The target is an HMA domain-containing protein from Bacteroidota.

Target sequence: MKLASFIAVLFFGLFTTSSTFAQTTAPSAIKYETIKVWGNCGMCKETIEGAAKKAGASTADWNEESKELKVSYPVKKTSSEKIQKKIAKSGYDTKDFIASDKAYNALHGCCKYDRKDAAVN

Starting nanobody, numbered sequentially along the chain: QVQLQESGGGVVGPGGSLRLACAFSGRTFSSYHMAWFRQTPGEERDFVAAISKSSSVTSYGDFVEGRFTITRDNAKNTVNLQMNFLKPEDTADYYCAASRYFREDPRYSYWGQGTQVTVSS

Structure prediction before any mutation:
Amino acid sequence: MKLASFIAVLFFGLFTTSSTFAQTTAPSAIKYETIKVWGNCGMCKETIEGAAKKAGASTADWNEESKELKVSYPVKKTSSEKIQKKIAKSGYDTKDFIASDKAYNALHGCCKYDRKDAAVN
Amino acid sequence: QVQLQESGGGVVGPGGSLRLACAFSGRTFSSYHMAWFRQTPGEERDFVAAISKSSSVTSYGDFVEGRFTITRDNAKNTVNLQMNFLKPEDTADYYCAASRYFREDPRYSYWGQGTQVTVSS
Repeated sequence: MKLASFIAVLFFGLFTTSSTFAQTTAPSAIKYETIKVWGNCGMCKETIEGAAKKAGASTADWNEESKELKVSYPVKKTSSEKIQKKIAKSGYDTKDFIASDKAYNALHGCCKYDRKDAAVN
Repeated sequence: QVQLQESGGGVVGPGGSLRLACAFSGRTFSSYHMAWFRQTPGEERDFVAAISKSSSVTSYGDFVEGRFTITRDNAKNTVNLQMNFLKPEDTADYYCAASRYFREDPRYSYWGQGTQVTVSS
């Protein structure tokens, strides 16, 4: 009687899948808003609209005559306050946000609009 | 009429922490942007921090260097300033301020009476 012990060494190859989840963000609701933005000229238009888009606006159209910025934006991405703060950081007073004196004084001469009077009760 | 009352000032050693509170009354708190300023005798008020009415925007003075956090609680009509890693140069009277406009200069509409913060070396 010969006992043959077969030691089968099973190499368990641990198959680890690295699951990288590409998460799709759900589309957020788009808000349309008109925001008063002080400014003078076509150079102001480019800067104001650029700042709005950098703050997450999808569209931005500033009218030099009416001083009205028409924006659309996804509400999960940004807000009216974030858009206005970014514009004010570029030196332009907005409905709710006042530019610093430093940012205003750094504007090109044709862009130095008459500032919003912020003395309010 | 808006009324502001600060609390939470005191004496602390270098590297210590304090939490300031400002109680707001008299009008609808959620309509106001809130700020903290500080002042040493004979000097202008320095901008410390501001928080927008929706809380979506915060701003800090450069000297804050990530050490302070402004928050607001619309249910309690309060704004708070968490102050960490305090230095002797943070010694000042701290003022709560309120405005319909978000700004970083001291042209705010309403002011509290101040609370003293002293950081002893």

Every structure and binding effect described here is a computational prediction, not a measurement.

## Candidate 1

Suppose someone swaps in His33→Phe, Ser56→Ala and Phe102→Leu. Would that be an upgrade for binding?

No, it is predicted to be a large downgrade from the starting nanobody, which remains the reference. In that design, His33 (CDR1) rests against target Phe97, and Ser56 (CDR2) hydrogen-bonds to target Ser79 and Glu81. Phe102 (CDR3) presses on target Lys85 and Phe97 while its backbone pairs with those of Asp96 and Ile98. Losing both a hydroxyl and an aromatic ring may be costly, but the candidate cannot be placed reliably on the target, so its contacts are unknown.

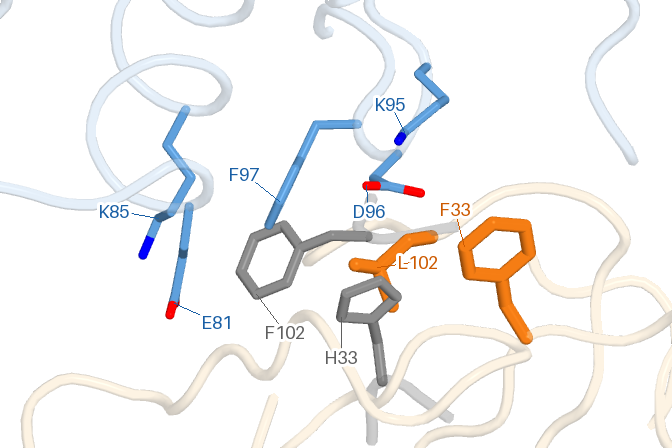
Phe102→Leu and His33→Phe near target Lys85, Asp96 and Phe97, with old side chains gray, new ones orange and target residues blue. Dashes in these pictures mark polar contacts in a single prediction; some don't hold up in repeat predictions, and the text doesn't count them.

## Candidate 2

What is the expected binding outcome of Ser59→Leu, Arg103→Trp and Ser109→His?

Binding is likely much impaired relative to the reference. Ser59 (CDR2) only grazes target Lys85, and Ser109 (CDR3) has no lasting contact. Arg103 (CDR3) lies against target Ile98, so trading its flexible chain for a rigid ring is a plausible culprit, though no dependable binding geometry emerges to check this.

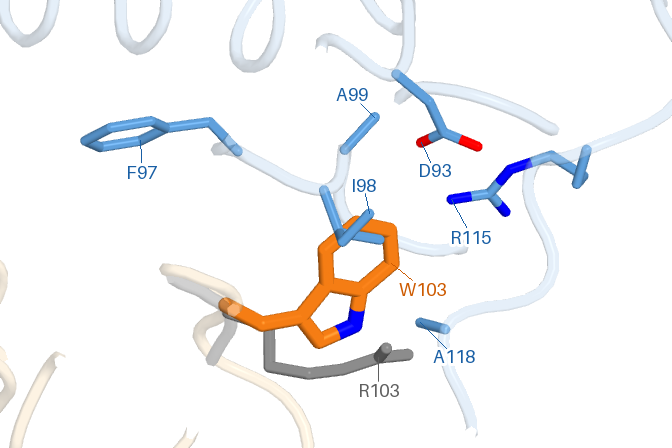
Arg103→Trp, overlaid on the reference pose, near target Phe97, Ile98 and Ala118.

## Candidate 3

Does the His33→Arg, Lys53→His and Phe102→His variant hold the target more tightly?

Seemingly not; its predicted grip loosens sharply, and its placement is uncertain. Lys53 (CDR2) merely brushes target Glu81 and Asp96 in the reference. The other two substitutions put more polar groups where rings meet target Phe97, which may weaken that nonpolar contact.

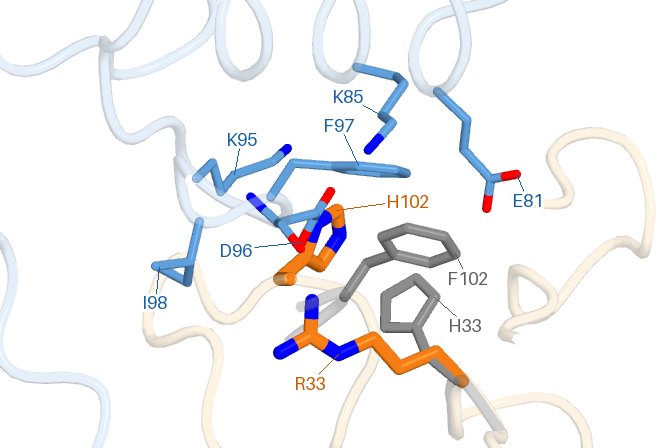
Phe102→His and His33→Arg, overlaid on the reference pose, near target Lys85, Asp96 and Phe97.

## Candidate 4

Is there any binding penalty from Ser55→Gln, Ser56→Asp and Arg107→Leu?

None; the prediction is a bonus, and this candidate becomes the reference. Asp56 keeps the hydrogen bond to target Ser79 and now leans on Lys82, whose positive charge may offset the nearby negative Glu81. The old hydrogen bond to Glu81 is gone, and Gln55 (CDR2), like serine before it, hardly reaches that residue.

In CDR3, Leu107 gives up a salt bridge to target Asp101 and just skims Val120. Binder His33 also leaves target Phe97, and binder Phe102 leaves Lys85. With so many losses, the contacts explain the gain only in part.

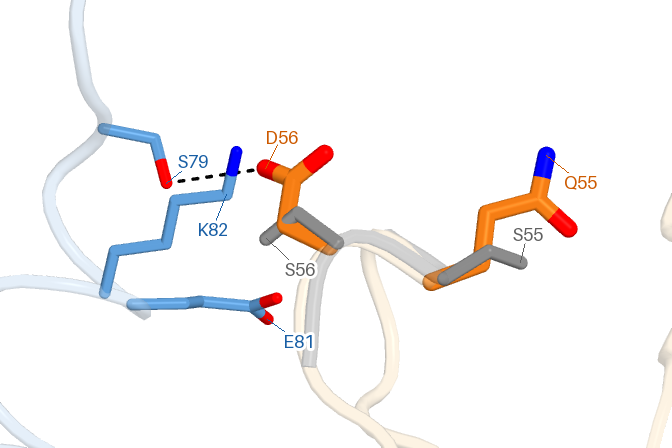
Ser56→Asp and Ser55→Gln near target Ser79, Glu81 and Lys82.

## Candidate 5

What happens to binding with Ser52→Asp, Ser59→Glu and Arg103→Leu?

It is predicted to get much weaker, with no trustworthy model of the complex. Ser52 (CDR2) hydrogen-bonds to target Glu81, and aspartate would replace that donor with a like charge. Leu103 may also cover target Ile98 less well than arginine does. Position 59 has little contact to lose.

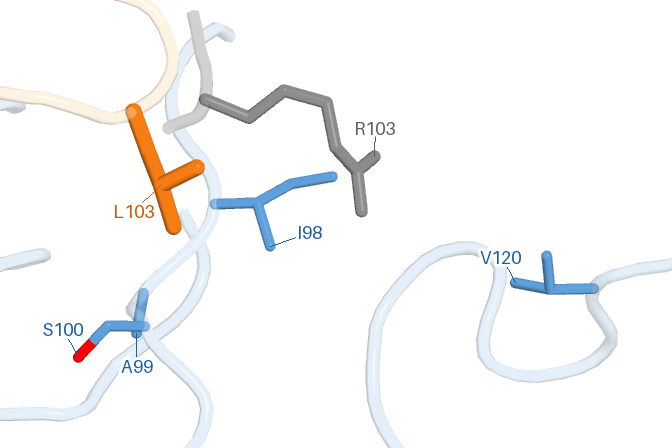
Arg103→Leu near target Ile98, Ala99 and Val120.

## Candidate 6

Would swapping in Ser52→Arg, Ser54→Lys and Phe102→His be an upgrade?

No, the modelled result is a steep downgrade, without a clear binding arrangement. Both CDR2 serines hydrogen-bond to target Glu81. Positive replacements look attractive on charge alone, but long side chains may not fit, and target Lys82 and Lys85 could repel them. Removing the Phe102 ring from target Phe97 could equally be responsible.

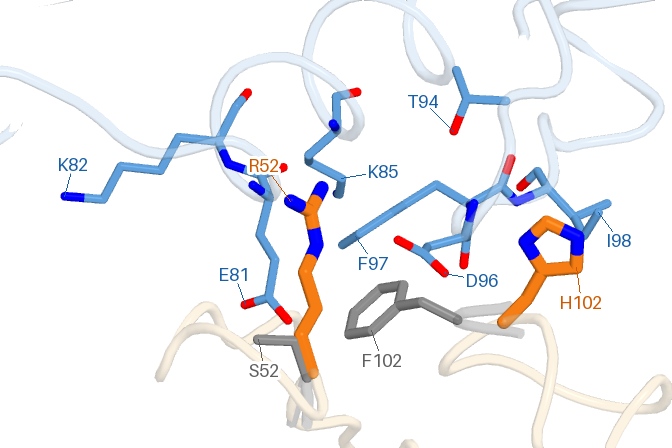
Phe102→His and Ser52→Arg, overlaid on the reference pose, near target Glu81, Lys85 and Phe97.

## Candidate 7

How is binding expected to respond to Ser31→Asp and Leu107→Arg?

It is likely improved, and both substitutions carry forward into a new reference. Position 31 (CDR1) has no stable target contact before or after. The restored Arg107 only skims target Val120, as leucine did, without recovering its salt bridge. Binder Phe102 does regain target Lys85, so the benefit may be indirect; contacts at the substituted positions do not explain it.

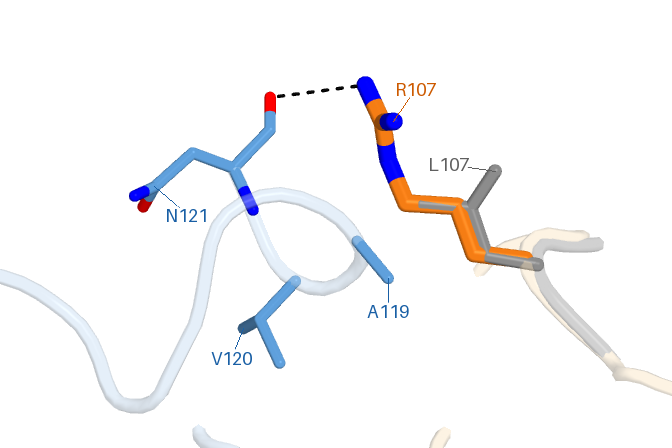
Leu107→Arg near target Ala119, Val120 and Asn121.

## Candidate 8

Do Ser54→His, Phe102→Gln and Glu104→Lys give a tighter hold?

Seemingly not; the computed hold is far looser and the pose unresolved. Glu104 (CDR3) forms a salt bridge with target Lys85, which lysine would turn into repulsion. The candidate also removes the Ser54 hydroxyl that bonds to target Glu81 and the ring at binder position 102, so blame cannot be assigned.

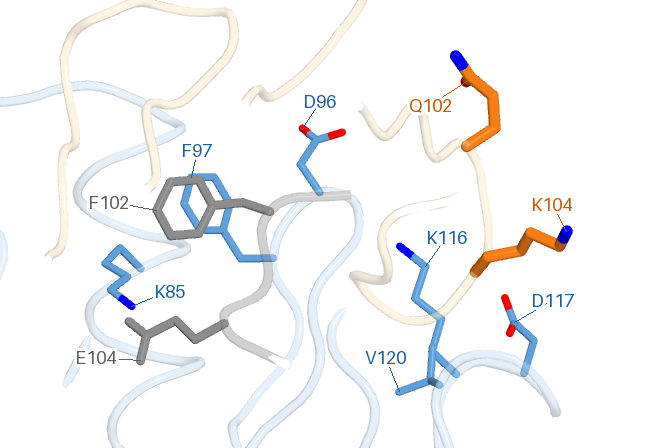
Phe102→Gln and Glu104→Lys, overlaid on the reference pose, near target Lys85, Asp96 and Phe97.

## Candidate 9

Do Ser59→Ile, Arg100→Trp and Arg103→Gly carry a binding penalty?

Yes, a heavy predicted penalty, and no convincing complex forms in the model. Ser59 and Arg100 (CDR3) are marginal to target Lys85 and Asp96, respectively. Glycine at 103 removes the side chain covering target Ile98 and may loosen the loop, while the bulky Trp100 could distort it.

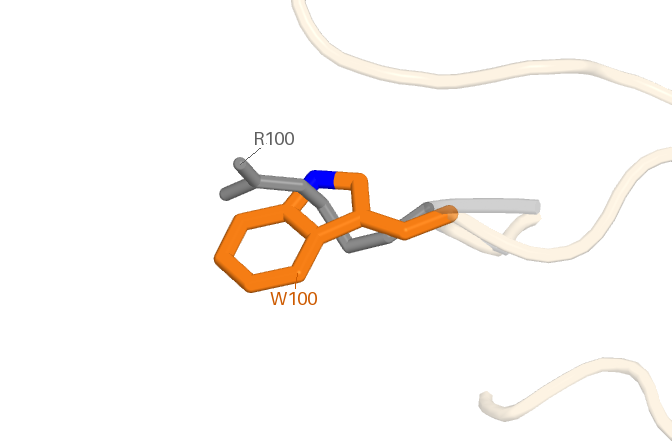
Arg100→Trp, overlaid on the reference pose, with no target residue close enough to draw.

## Candidate 10

What happens to binding if we go with Phe102→Ile and Arg103→Trp?

The prediction is far weaker binding. Ile102 loses all steady contact, including the backbone pairing with target Asp96 and Ile98. Trp103 sits on target Lys85 and Phe97, the surface Phe102 occupied, instead of on Ile98. Binder Val57 (CDR2) loses Phe97 too.

Binder His33 and Lys53 pick up contacts with target Asp96, and Lys53 also with Glu81, apparently without compensating. This suggests that an aromatic ring on this patch is not enough without the backbone pairing.

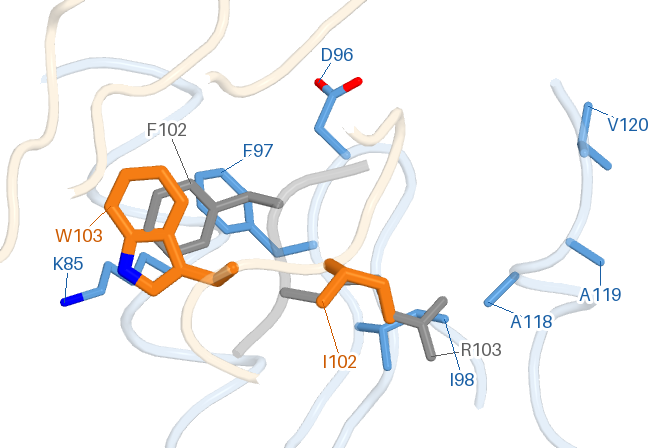
Phe102→Ile and Arg103→Trp near target Lys85, Asp96, Phe97 and Ile98.

## Candidate 11

Suppose Arg100→Lys, Tyr101→Asn and Phe102→Tyr go in together. Is that an upgrade?

No, it is a major predicted downgrade, with the binder's position left in doubt. Lys100 preserves the charge at a peripheral site. Asparagine, however, is probably too small to replace Tyr101 (CDR3), which spreads across target Asp96, Ile98 and Lys116. Tyr102 keeps a ring, but its hydroxyl may be hard to accommodate.

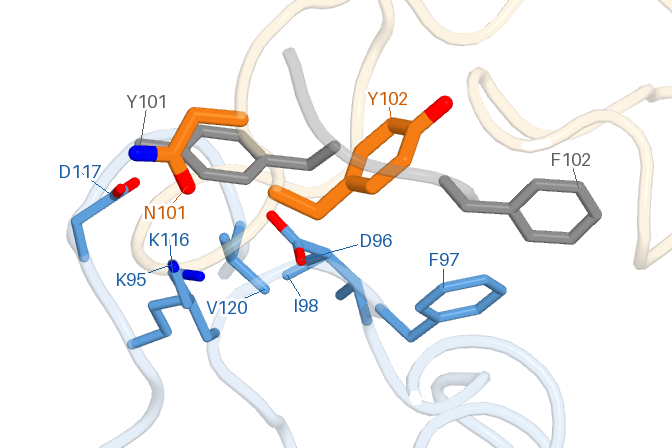
Phe102→Tyr and Tyr101→Asn, overlaid on the reference pose, near target Asp96, Phe97, Ile98 and Lys116.

## Candidate 12

What binding outcome is expected from Asp56→Gly and Arg103→His?

Binding is likely impaired, though less drastically than in the previous candidate. His103 still lies against target Ile98. Gly56 loses target Ser79 and Lys82 and keeps only a faint touch on Glu81. Binder Gln55 takes up hydrogen bonds to Ser79 and Glu81, but binder Ser54 loses one to Glu81, and Phe102 slips off target Lys85. The aspartate may help hold CDR2 in place, although its effect is not isolated.

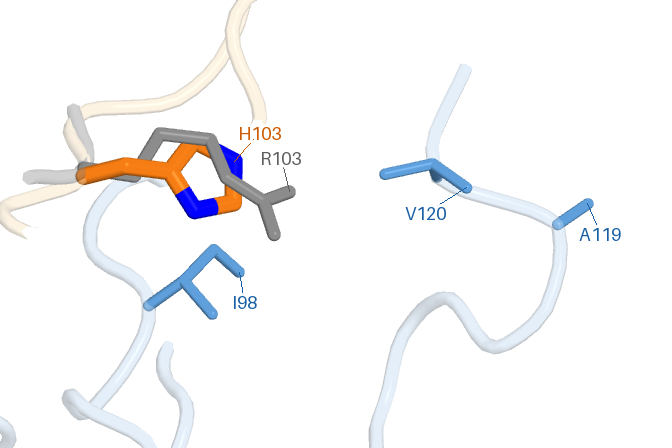
Arg103→His near target Ile98, Ala119 and Val120.

## Candidate 13

Does the Lys53→Arg, Phe102→Gln and Arg103→Met variant grip more tightly?

Seemingly not; its predicted grip is much weaker, and it has no reliable placement. In the current reference, Lys53 makes a salt bridge with target Asp96, which arginine could in principle keep. The likelier trouble is changing both CDR3 residues that cover target Phe97 and Ile98.

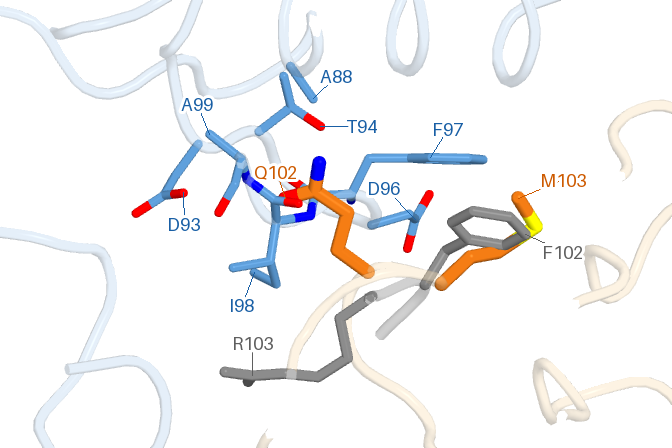
Phe102→Gln and Arg103→Met, overlaid on the reference pose, near target Asp96, Phe97 and Ile98.

## Candidate 14

Is there a binding penalty from Ser52→Arg, Tyr101→Leu and Arg103→Leu?

Yes, a severe one is predicted, and the new contacts cannot be determined. Arg52 may crowd target Glu81, where serine makes a compact hydrogen bond. The leucines suit target Ile98 chemically, but may lack the breadth of Tyr101 and the reach of Arg103.

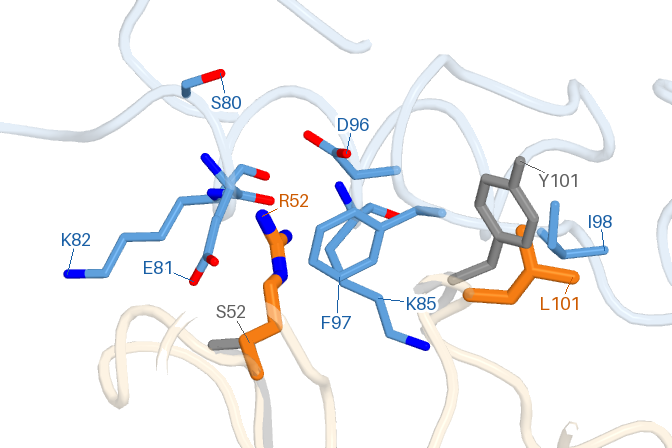
Tyr101→Leu and Ser52→Arg, overlaid on the reference pose, near target Glu81, Asp96 and Ile98.

## Candidate 15

What happens to binding with Ser54→Asp, Gln55→Ser and Arg100→Leu?

It is predicted to improve, making this the new reference. Asp54 loses serine's side-chain hydrogen bond to target Glu81 but keeps the backbone one and nestles against that residue despite their like charges. Binder Asp56 gains close contact with target Ser79 and Glu81, plus a backbone hydrogen bond to the latter. Ser55 and Leu100 stay marginal to target Glu81 and Asp96, respectively. A snugger CDR2 may explain the gain, but no single substitution can be credited.

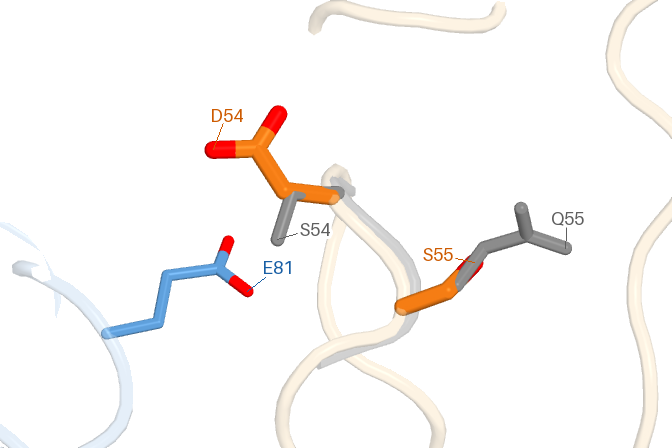
Ser54→Asp and Gln55→Ser beside target Glu81.

## What the predictions favor

Candidate 15 is the best design overall, with a confidently modelled interface and far better predicted binding than the start. Its net substitutions are Ser31→Asp, Ser54→Asp, Ser56→Asp and Arg100→Leu.

Final sequence: QVQLQESGGGVVGPGGSLRLACAFSGRTFSDYHMAWFRQTPGEERDFVAAISKDSDVTSYGDFVEGRFTITRDNAKNTVNLQMNFLKPEDTADYYCAASLYFREDPRYSYWGQGTQVTVSS

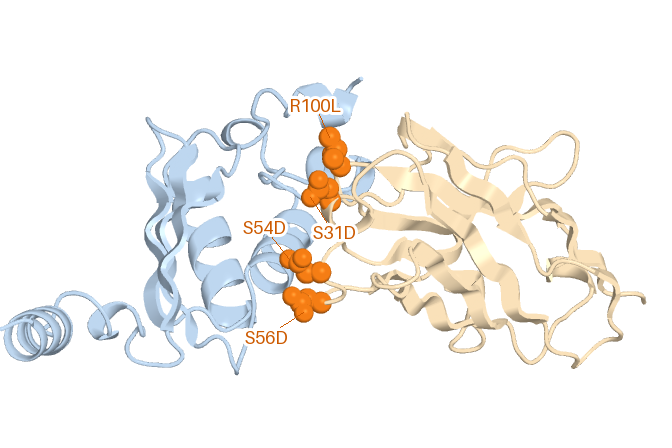
The whole final complex, with the target pale blue, the binder pale orange and side chains that differ from the start as orange spheres.

In CDR3, the predictions favor broad aromatic side chains at 101 and 102. Tyr101 covers target Asp96, Ile98, Lys116 and Ala118, while Phe102 meets Lys85 and Phe97 and pairs its backbone with Asp96 and Ile98. Position 103 suits a long hydrogen-bond donor: arginine lies along target Ile98 and reaches the backbone of Ala118 and Ala119. An acid at 104 pairs with target Lys85, and Arg107 adds a hydrogen bond to the Ala119 backbone.

In CDR2, they favor compact residues around target Ser79, Glu81 and Lys82: a serine donor at 52, aspartates at 54 and 56, and nonpolar Val57 against the helix and Phe97. All four net substitutions make the binder more negative, which may suit this lysine-rich target.

The predictions disfavor bulky or basic residues at binder positions 52 and 54, an acid at 52, stripping the side chain at 56, and replacing any of residues 101 to 104. Every such change came with others, so these warnings are inferred from combinations.